# Varying a nanobody against a DUF433 domain-containing protein

A tryptophan, with its broad and mostly nonpolar ring, is the landmark of this site on a DUF433 domain-containing protein. Around it lie tyrosines, leucines and charged side chains, set in helices and loops. Our binder is a nanobody. Its structures and binding outcomes are all computed, with no affinity measurements behind them.

Target sequence: MKIQVKHPYITVKQGICGGRPVVKGTRIPVWAIIGYYKKLNYPIEEILKQLPELSPAQIYDAFSFYYDHQKEIEEEIELNSDEGHWKKQPLRDEN

Starting nanobody: QVQLQESGGGLVQAGGSLRLSCAASAAPISTLSMGWYRQAPGKERAAAAAASSPGGSYAADSVKGRFTISRDNAKNTVYLQMNSLKPEDTAVYYCAALDRRGLFRLYWGQGTQVTVSS

Here is the predicted structure of the unmutated complex.
Amino acid sequence: MKIQVKHPYITVKQGICGGRPVVKGTRIPVWAIIGYYKKLNYPIEEILKQLPELSPAQIYDAFSFYYDHQKEIEEEIELNSDEGHWKKQPLRDEN
Amino acid sequence: QVQLQESGGGLVQAGGSLRLSCAASAAPISTLSMGWYRQAPGKERAAAAAASSPGGSYAADSVKGRFTISRDNAKNTVYLQMNSLKPEDTAVYYCAALDRRGLFRLYWGQGTQVTVSS
């Protein structure tokens, strides 16, 4: 038996959300999931309530993908933030 | 573009109550995940106080039992009811929203000052 250990719930396809990483079978981008945690400071259990169509496995796989691709995802968070009224808030530090 | 406007801040004595409002435009709040954040004097980052979504509500431990978040879809407005206020609750309070339509975007209001005197 062969086990795949990449990001089984994440896909990057041209024509879906401009080619950015999303949860397979949805239009939910990885950056939005991380944005809930890093920008909106939601605990993960509350993110599950915000995105009830996602399973815990999908949420945690998005975080795994994020840590493999941090710069790219953080750039997407910043591109999709409207911070013109006050200074850019730094992302939450997990450590 | 979604725009958020906070109001209802002001000066209040310790033990008092205040209700903040966040009026949203250009999108129904039923499509938004929304939260209240506060930045205390001298702090670099705003911290989450309370949040609301179709899936439920959240309150930070420091305000649990004292702050309540609610929605009025007819007025397209989210409220933060703040009771038993303490001087440590003094901060600029921001409303923030994640718009889940189409491309997902993060929006922030301009802030409203809350000052709690002893």
């Amino acid at each position: 038996m062969k086990i795949q250990v990449k990001h089984p719930y994440i896909t990057v396809k041209q024509g879906i959300c401009g080619g950015r990483p999303v949860v397979k079978g949805t239009r939910i981008p990885v950056w939005a999931i991380i944005g809930y945690y890093k920008k909106l400071n939601y605990p993960i259990e509350e993110i599950l309530k915000q995105l009830p169509e996602l399973s815990p496995a999908q949420i945690y796989d998005a975080f795994s993908f994020y840590y493999d691709h941090q710069k790219e995802i953080e750039e997407e968070i910043e591109l999709n933030s409207d911070e013109g009224h006050w200074k850019k808030q730094p992302l939450r530090d997990e450590n | 573009q979604v725009q958020l406007q906070e109001s209802g801040g002001g000066l209040v004595q310790a033990g008092g109550s205040l209700r903040l409002s966040c009026a949203a435009s250009a999108a129904p709040i039923s499509t938004l995940s929304m939260g209240w954040y506060r930045q205390a004097p001298g702090k670099e980052r705003a911290a989450a106080a309370a949040a609301s979504s179709p899936g439920g509500s959240y309150a930070a431990d420091s305000v649990k039992g004292r702050f309540t978040i609610s929605r009025d879809n007819a007025k397209n407005t989210v409220y933060l009811q703040m009771n038993s206020l303490k001087p440590e609750d003094t901060a600029v309070y921001y409303c923030a929203a994640l718009d889940r339509r189409g491309l997902f975007r993060l929006y922030w209001g301009q802030g409203t000052q809350v000052t709690v005197s002893s």

Numbering runs sequentially along each chain, not by an antibody scheme. Each variant is built on and compared with the template, the best design up to that point.

1. R105N replaces a CDR3 arginine that only grazes the target's Trp31, Leu79, Asn80 and Ser81. The variant is less likely to bind, by the model. It has no reliable pose, and the arginine's faint contacts do not explain why.

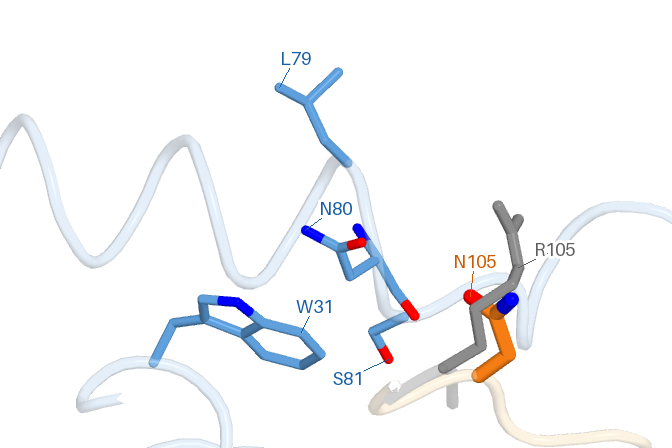
R105N near the target's Trp31, Asn80 and Ser81, with the old side chain gray, the new one orange and target residues blue. Here and below, any dashes link polar atoms that lie close in one sampled model; the discussion ignores those that don't recur across predictions.

2. F104Y adds a hydroxyl to the CDR3 ring that rests against the target's Ile28, Pro29, Trp31 and Ala32. Predicted affinity decreases sharply. The model cannot place the variant with confidence, perhaps because this nonpolar patch poorly accommodates a polar group.

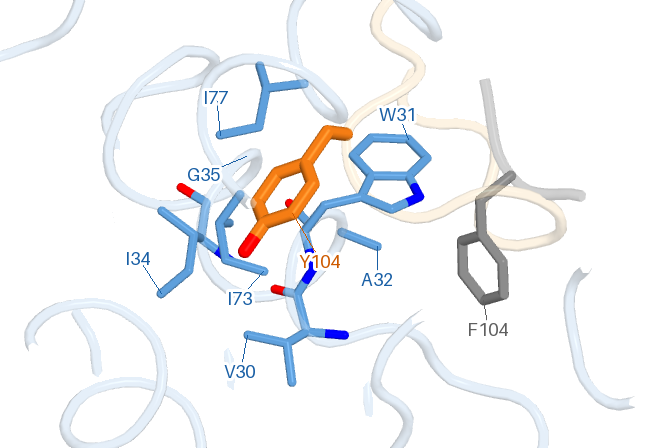
F104Y overlaid on the template's pose, near the target's Val30, Trp31 and Ala32.

3. Y58K and R105Y come together. The nanobody's Tyr58, in CDR2, lies against the target's Pro43 and Glu46, while its Arg105 brushes the surface around Asn80. The pair is far inferior by the score. No trustworthy pose emerges; losing a ring against proline could matter, but either replacement may be responsible.

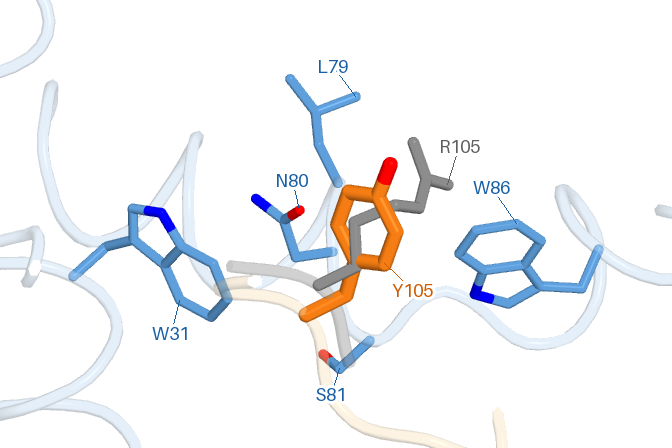
R105Y near the target's Trp31, Leu79, Asn80 and Trp86.

4. Y107M exchanges a CDR3 tyrosine that leans on the target's Asp82 for methionine. By the model, binding becomes much less likely. The pose is uncertain, and one possibility is that a flexible chain supports this end of the loop less well than a ring.

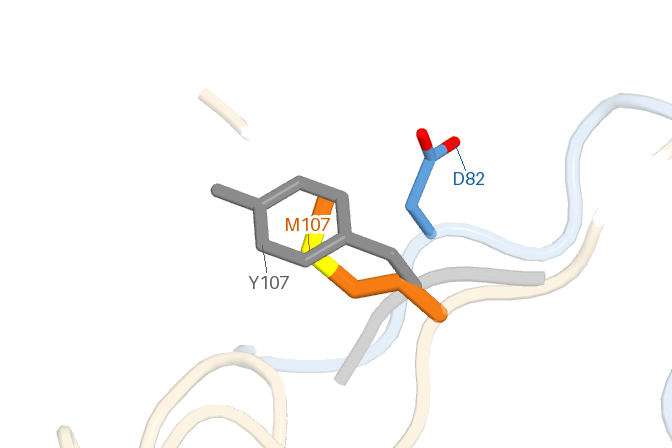
Y107M overlaid on the template's pose, beside the target's Asp82.

5. L98M alters a CDR3 leucine touching the target's Trp31, Tyr36 and Leu40. Predicted affinity increases, and this variant becomes the template. Methionine keeps Trp31 and Tyr36 and reaches Ala32 and Gly35, suggesting that an unbranched chain fits closer to the helix. The gain comes even though both this position and the nanobody's Tyr37 lose contact with the target's Leu40.

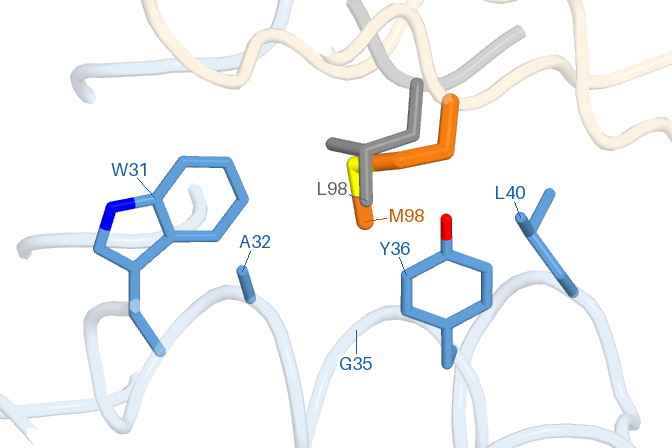
L98M among the target's Trp31, Ala32, Gly35, Tyr36 and Leu40.

6. L106F enlarges a CDR3 leucine that sits against the target's Lys39, Leu40 and Ser81 and forms backbone hydrogen bonds with Asn80 and Asp82. By the score, the result is far inferior. Phenylalanine has the same side-chain neighbors, but the pose shifts and the Asp82 bond disappears, as does the backbone bond from the nanobody's Met34 to the target's Tyr42. The ring is probably too bulky.

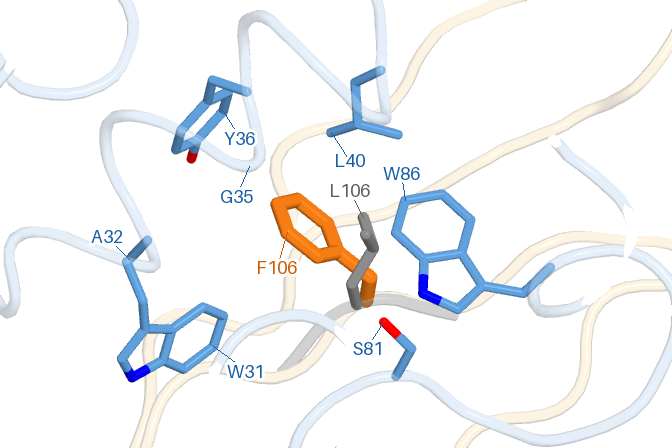
L106F near the target's Trp31, Tyr36, Leu40 and Ser81.

7. M98Q and L106V change the methionine lying along the target's Trp31, Ala32, Gly35 and Tyr36, and the leucine beside its Lys39, Leu40 and Ser81. This variant is much less likely to bind, by the model. It finds no dependable pose. Added polarity at 98 and shorter reach at 106 could each weaken nonpolar packing, but their effects cannot be separated.

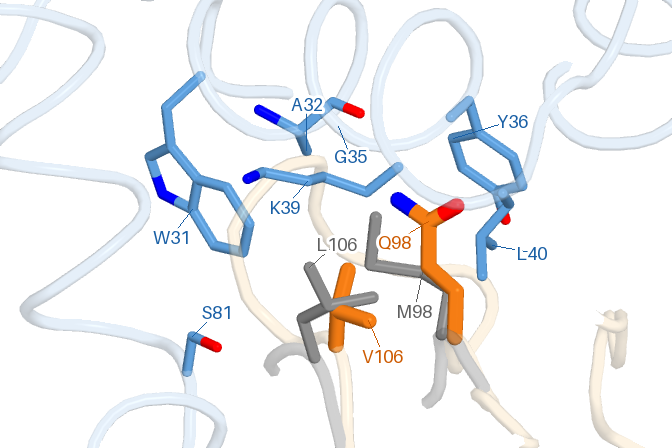
M98Q and L106V overlaid on the template's pose, near the target's Trp31, Tyr36 and Leu40.

8. S53T adds a methyl group to a CDR2 serine that touches the target's Tyr42 and hydrogen-bonds to Gln50. Predicted affinity decreases steeply. Threonine still has a hydroxyl, yet the pose is unresolved, which hints at little room for anything larger than serine.

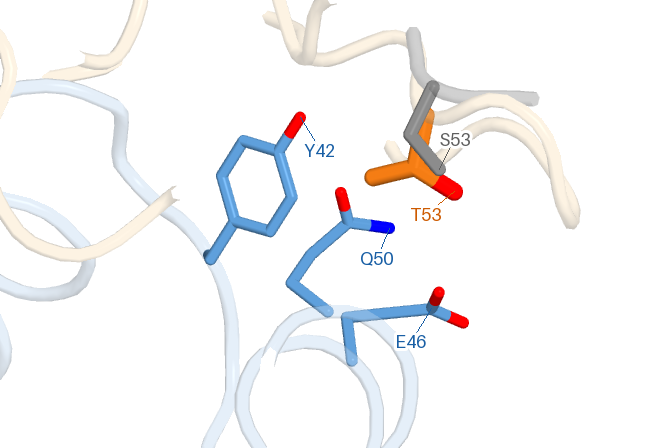
S53T overlaid on the template's pose, near the target's Tyr42, Glu46 and Gln50.

9. S53N revisits that serine, alongside R105I. In this template, the nanobody's Arg105 touches the target's Asn80 and hydrogen-bonds to the Leu79 backbone. The combination is far inferior by the score, and the model settles on no convincing arrangement. Crowding at 53 or loss of the arginine's bond could each contribute.

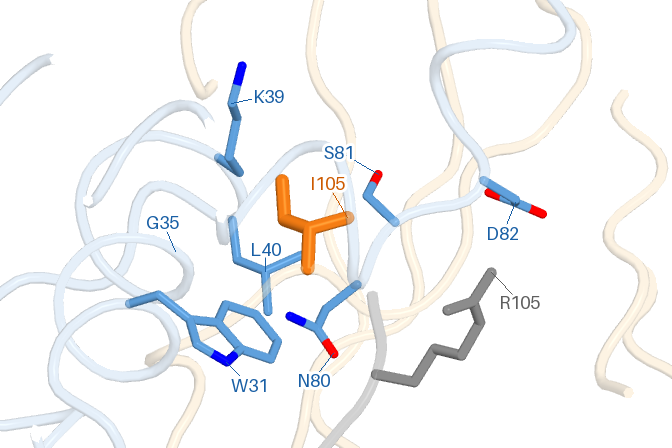
R105I overlaid on the template's pose, near the target's Trp31, Asn80 and Ser81.

10. F104Y returns on the Met98 template, where the phenylalanine meets the target's Ile28, Pro29, Trp31, Ala32 and Leu51. Binding is less likely, by the model. This time tyrosine holds the same contacts, but the nanobody's Arg100 loses its salt bridge to the target's Glu53. Both tyrosine variants suggest that a hydroxyl is unwelcome in this nonpolar patch.

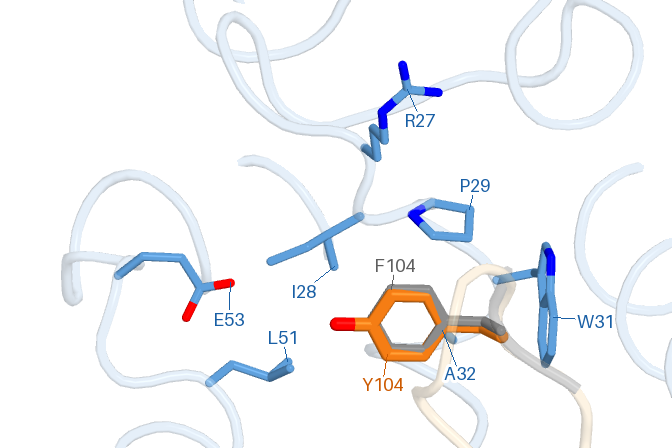
F104Y among the target's Ile28, Pro29, Trp31, Ala32 and Leu51.

11. A50I enlarges a CDR2 alanine with no consistent target contact. The variant is superior by the score and takes over as the template. Isoleucine meets the target's Tyr42 and the pose shifts, drawing the nanobody's Ser33, Ser52 and Ser53 away from that residue. The nanobody's Tyr37 and Met98 now touch the target's Leu40, with Tyr37 regaining its hydrogen bond to that backbone. A nonpolar partner for Tyr42 seems to seat the interface better.

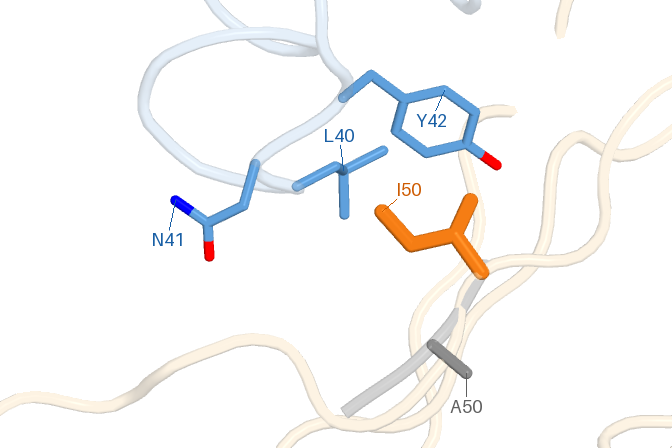
A50I beside the target's Leu40, Asn41 and Tyr42.

12. S33Y puts a large ring in place of a CDR1 serine that nestles against the target's Tyr36 and Gln50, hydrogen-bonding to both. Predicted affinity decreases greatly. The variant lacks a credible pose, probably because tyrosine cannot fit where the compact serine does.

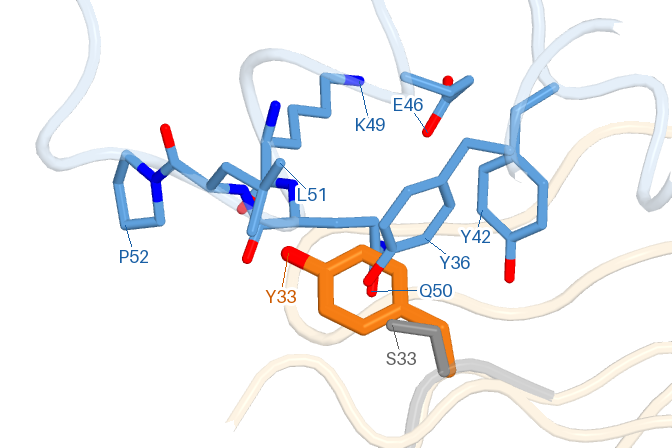
S33Y overlaid on the template's pose, near the target's Tyr36, Tyr42 and Gln50.

13. S33Q gives the same serine's place, by the target's Tyr36 and Gln50, to a flexible amide. By the score, it is inferior. Glutamine preserves the hydrogen bonds and reaches the target's Tyr42, and the nanobody's Arg100 regains its salt bridge. However, the target's Leu40 loses its bond to the nanobody's Tyr37 and its contact with Met98. The extra length may disturb neighboring packing.

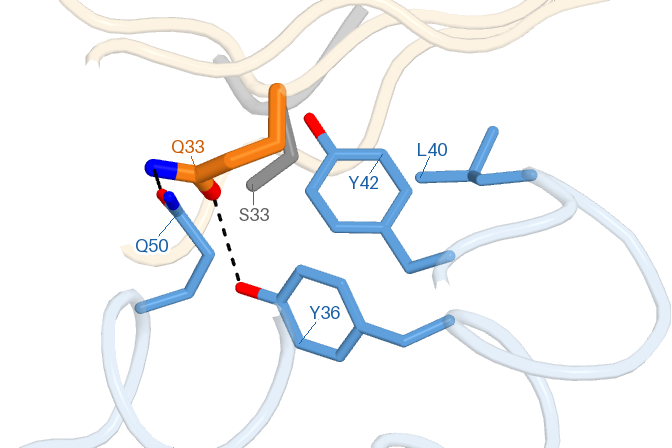
S33Q among the target's Tyr36, Leu40, Tyr42 and Gln50.

14. R105P replaces the arginine, now resting only on the target's Asn80, with proline. The model makes this variant much less likely to bind and gives it no firm pose. Proline could distort the backbone next to the nanobody's Leu106, though that would not explain the earlier setback with asparagine at 105.

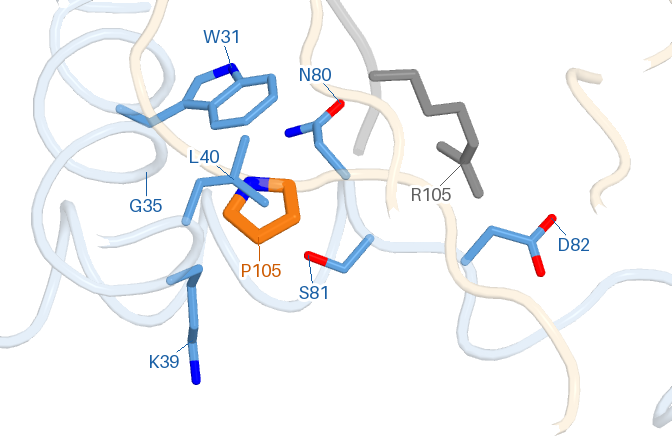
R105P overlaid on the template's pose, near the target's Trp31, Asn80 and Ser81.

15. L106V and Y107D alter the adjacent CDR3 residues that contact the target's Lys39, Leu40 and Asn80 to Asp82. There is a large decrease in predicted affinity. With no reliable pose, the cause stays open: valine offers less surface, and the new aspartate might repel the target's Asp82.

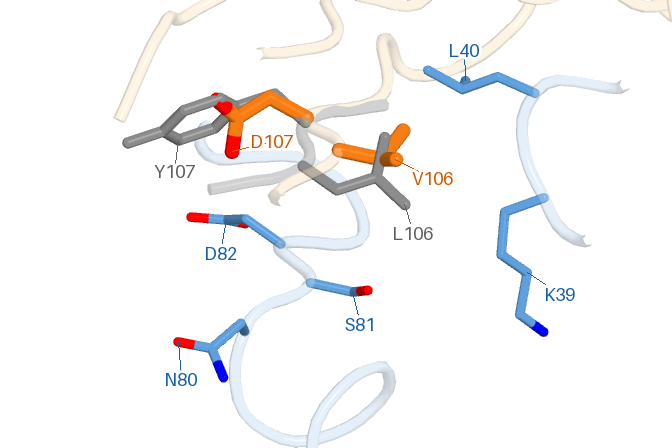
L106V and Y107D overlaid on the template's pose, near the target's Lys39, Leu40 and Asp82.

16. L106N swaps the leucine against the target's Lys39, Leu40 and Ser81 for a polar residue of similar size. It proves far inferior by the score. The model cannot position it securely, suggesting that this spot needs nonpolar character as well as the proper size.

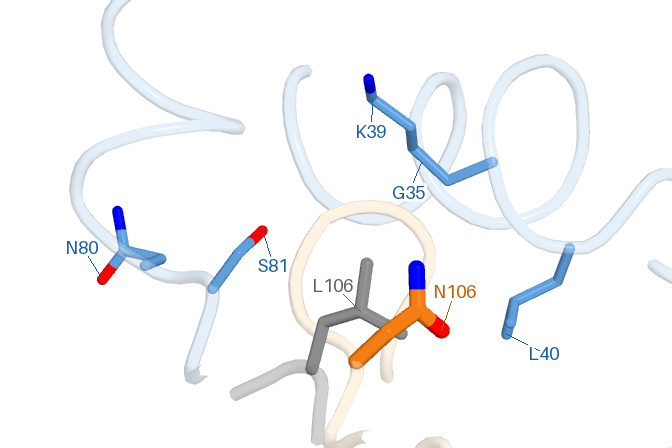
L106N overlaid on the template's pose, near the target's Lys39, Leu40 and Ser81.

17. A96F expands an alanine at the base of CDR3 that scarcely reaches the target's Leu40. By the model, the variant is much less likely to bind. The ring contacts the target's Leu40 and Tyr42, and the nanobody's Arg100 forms its salt bridge, but its Tyr37 loses all contact with Leu40. Phenylalanine appears to crowd out an existing partner.

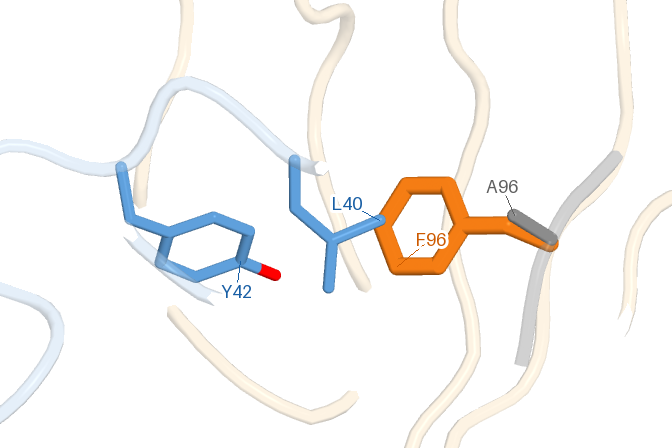
A96F beside the target's Leu40 and Tyr42, with the template overlaid on the variant's pose.

18. A51V and L106I pair a CDR2 alanine that skims the target's Tyr42 and Gln50 with the leucine against its Lys39, Leu40 and Ser81. Predicted affinity increases, and both replacements are kept. Valine remains marginal, while isoleucine retains leucine's contacts and backbone bonds and adds the target's Trp31. The nanobody's Met98 loses the target's Gly35. Better packing at 106 is plausible, but neither replacement is tested alone.

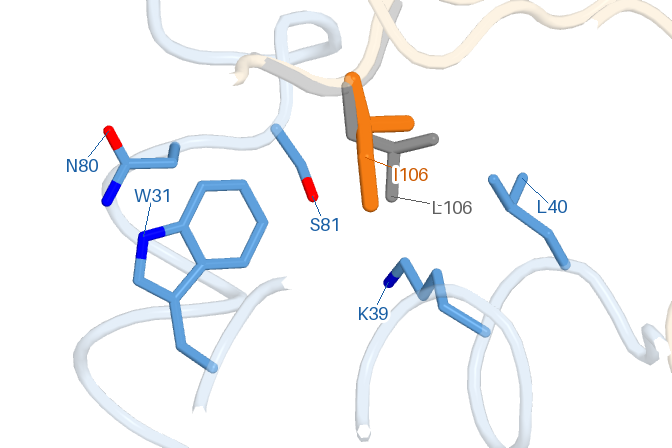
L106I among the target's Trp31, Lys39, Leu40, Asn80 and Ser81.

This last variant is the best overall, carrying A50I, A51V, L98M and L106I. It is far superior to the starting nanobody by the score, and its interface is predicted with confidence.

Final nanobody: QVQLQESGGGLVQAGGSLRLSCAASAAPISTLSMGWYRQAPGKERAAAAIVSSPGGSYAADSVKGRFTISRDNAKNTVYLQMNSLKPEDTAVYYCAAMDRRGLFRIYWGQGTQVTVSS

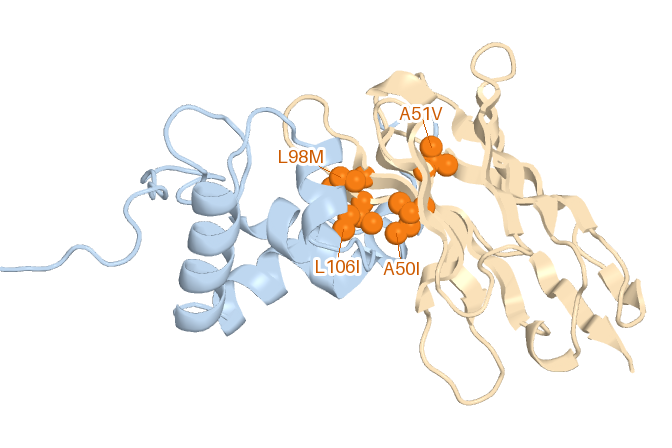
The final complex, with the target pale blue, the nanobody pale orange and side chains that differ from the start as orange spheres.

For this target, the predictions favor closely fitted nonpolar side chains around its Trp31 and Leu40. In the nanobody, that means methionine at 98, phenylalanine at 104, and leucine or isoleucine at 106, whose backbone bonds to the target's Asn80 and Asp82. Isoleucine at 50 supplies a partner for the target's Tyr42.

They also favor small serines at nanobody positions 33 and 53, near the target's Gln50, and keeping Arg105 and Tyr107. The nanobody's Tyr37 and Tyr58 contact the target's Leu40 and Pro43 respectively, though neither is varied alone. Avoid rings at 33, 96 and 106, an added hydroxyl at 104, and a polar side chain at 106. In these models, a new contact or salt bridge is no guarantee of improvement when nearby packing suffers.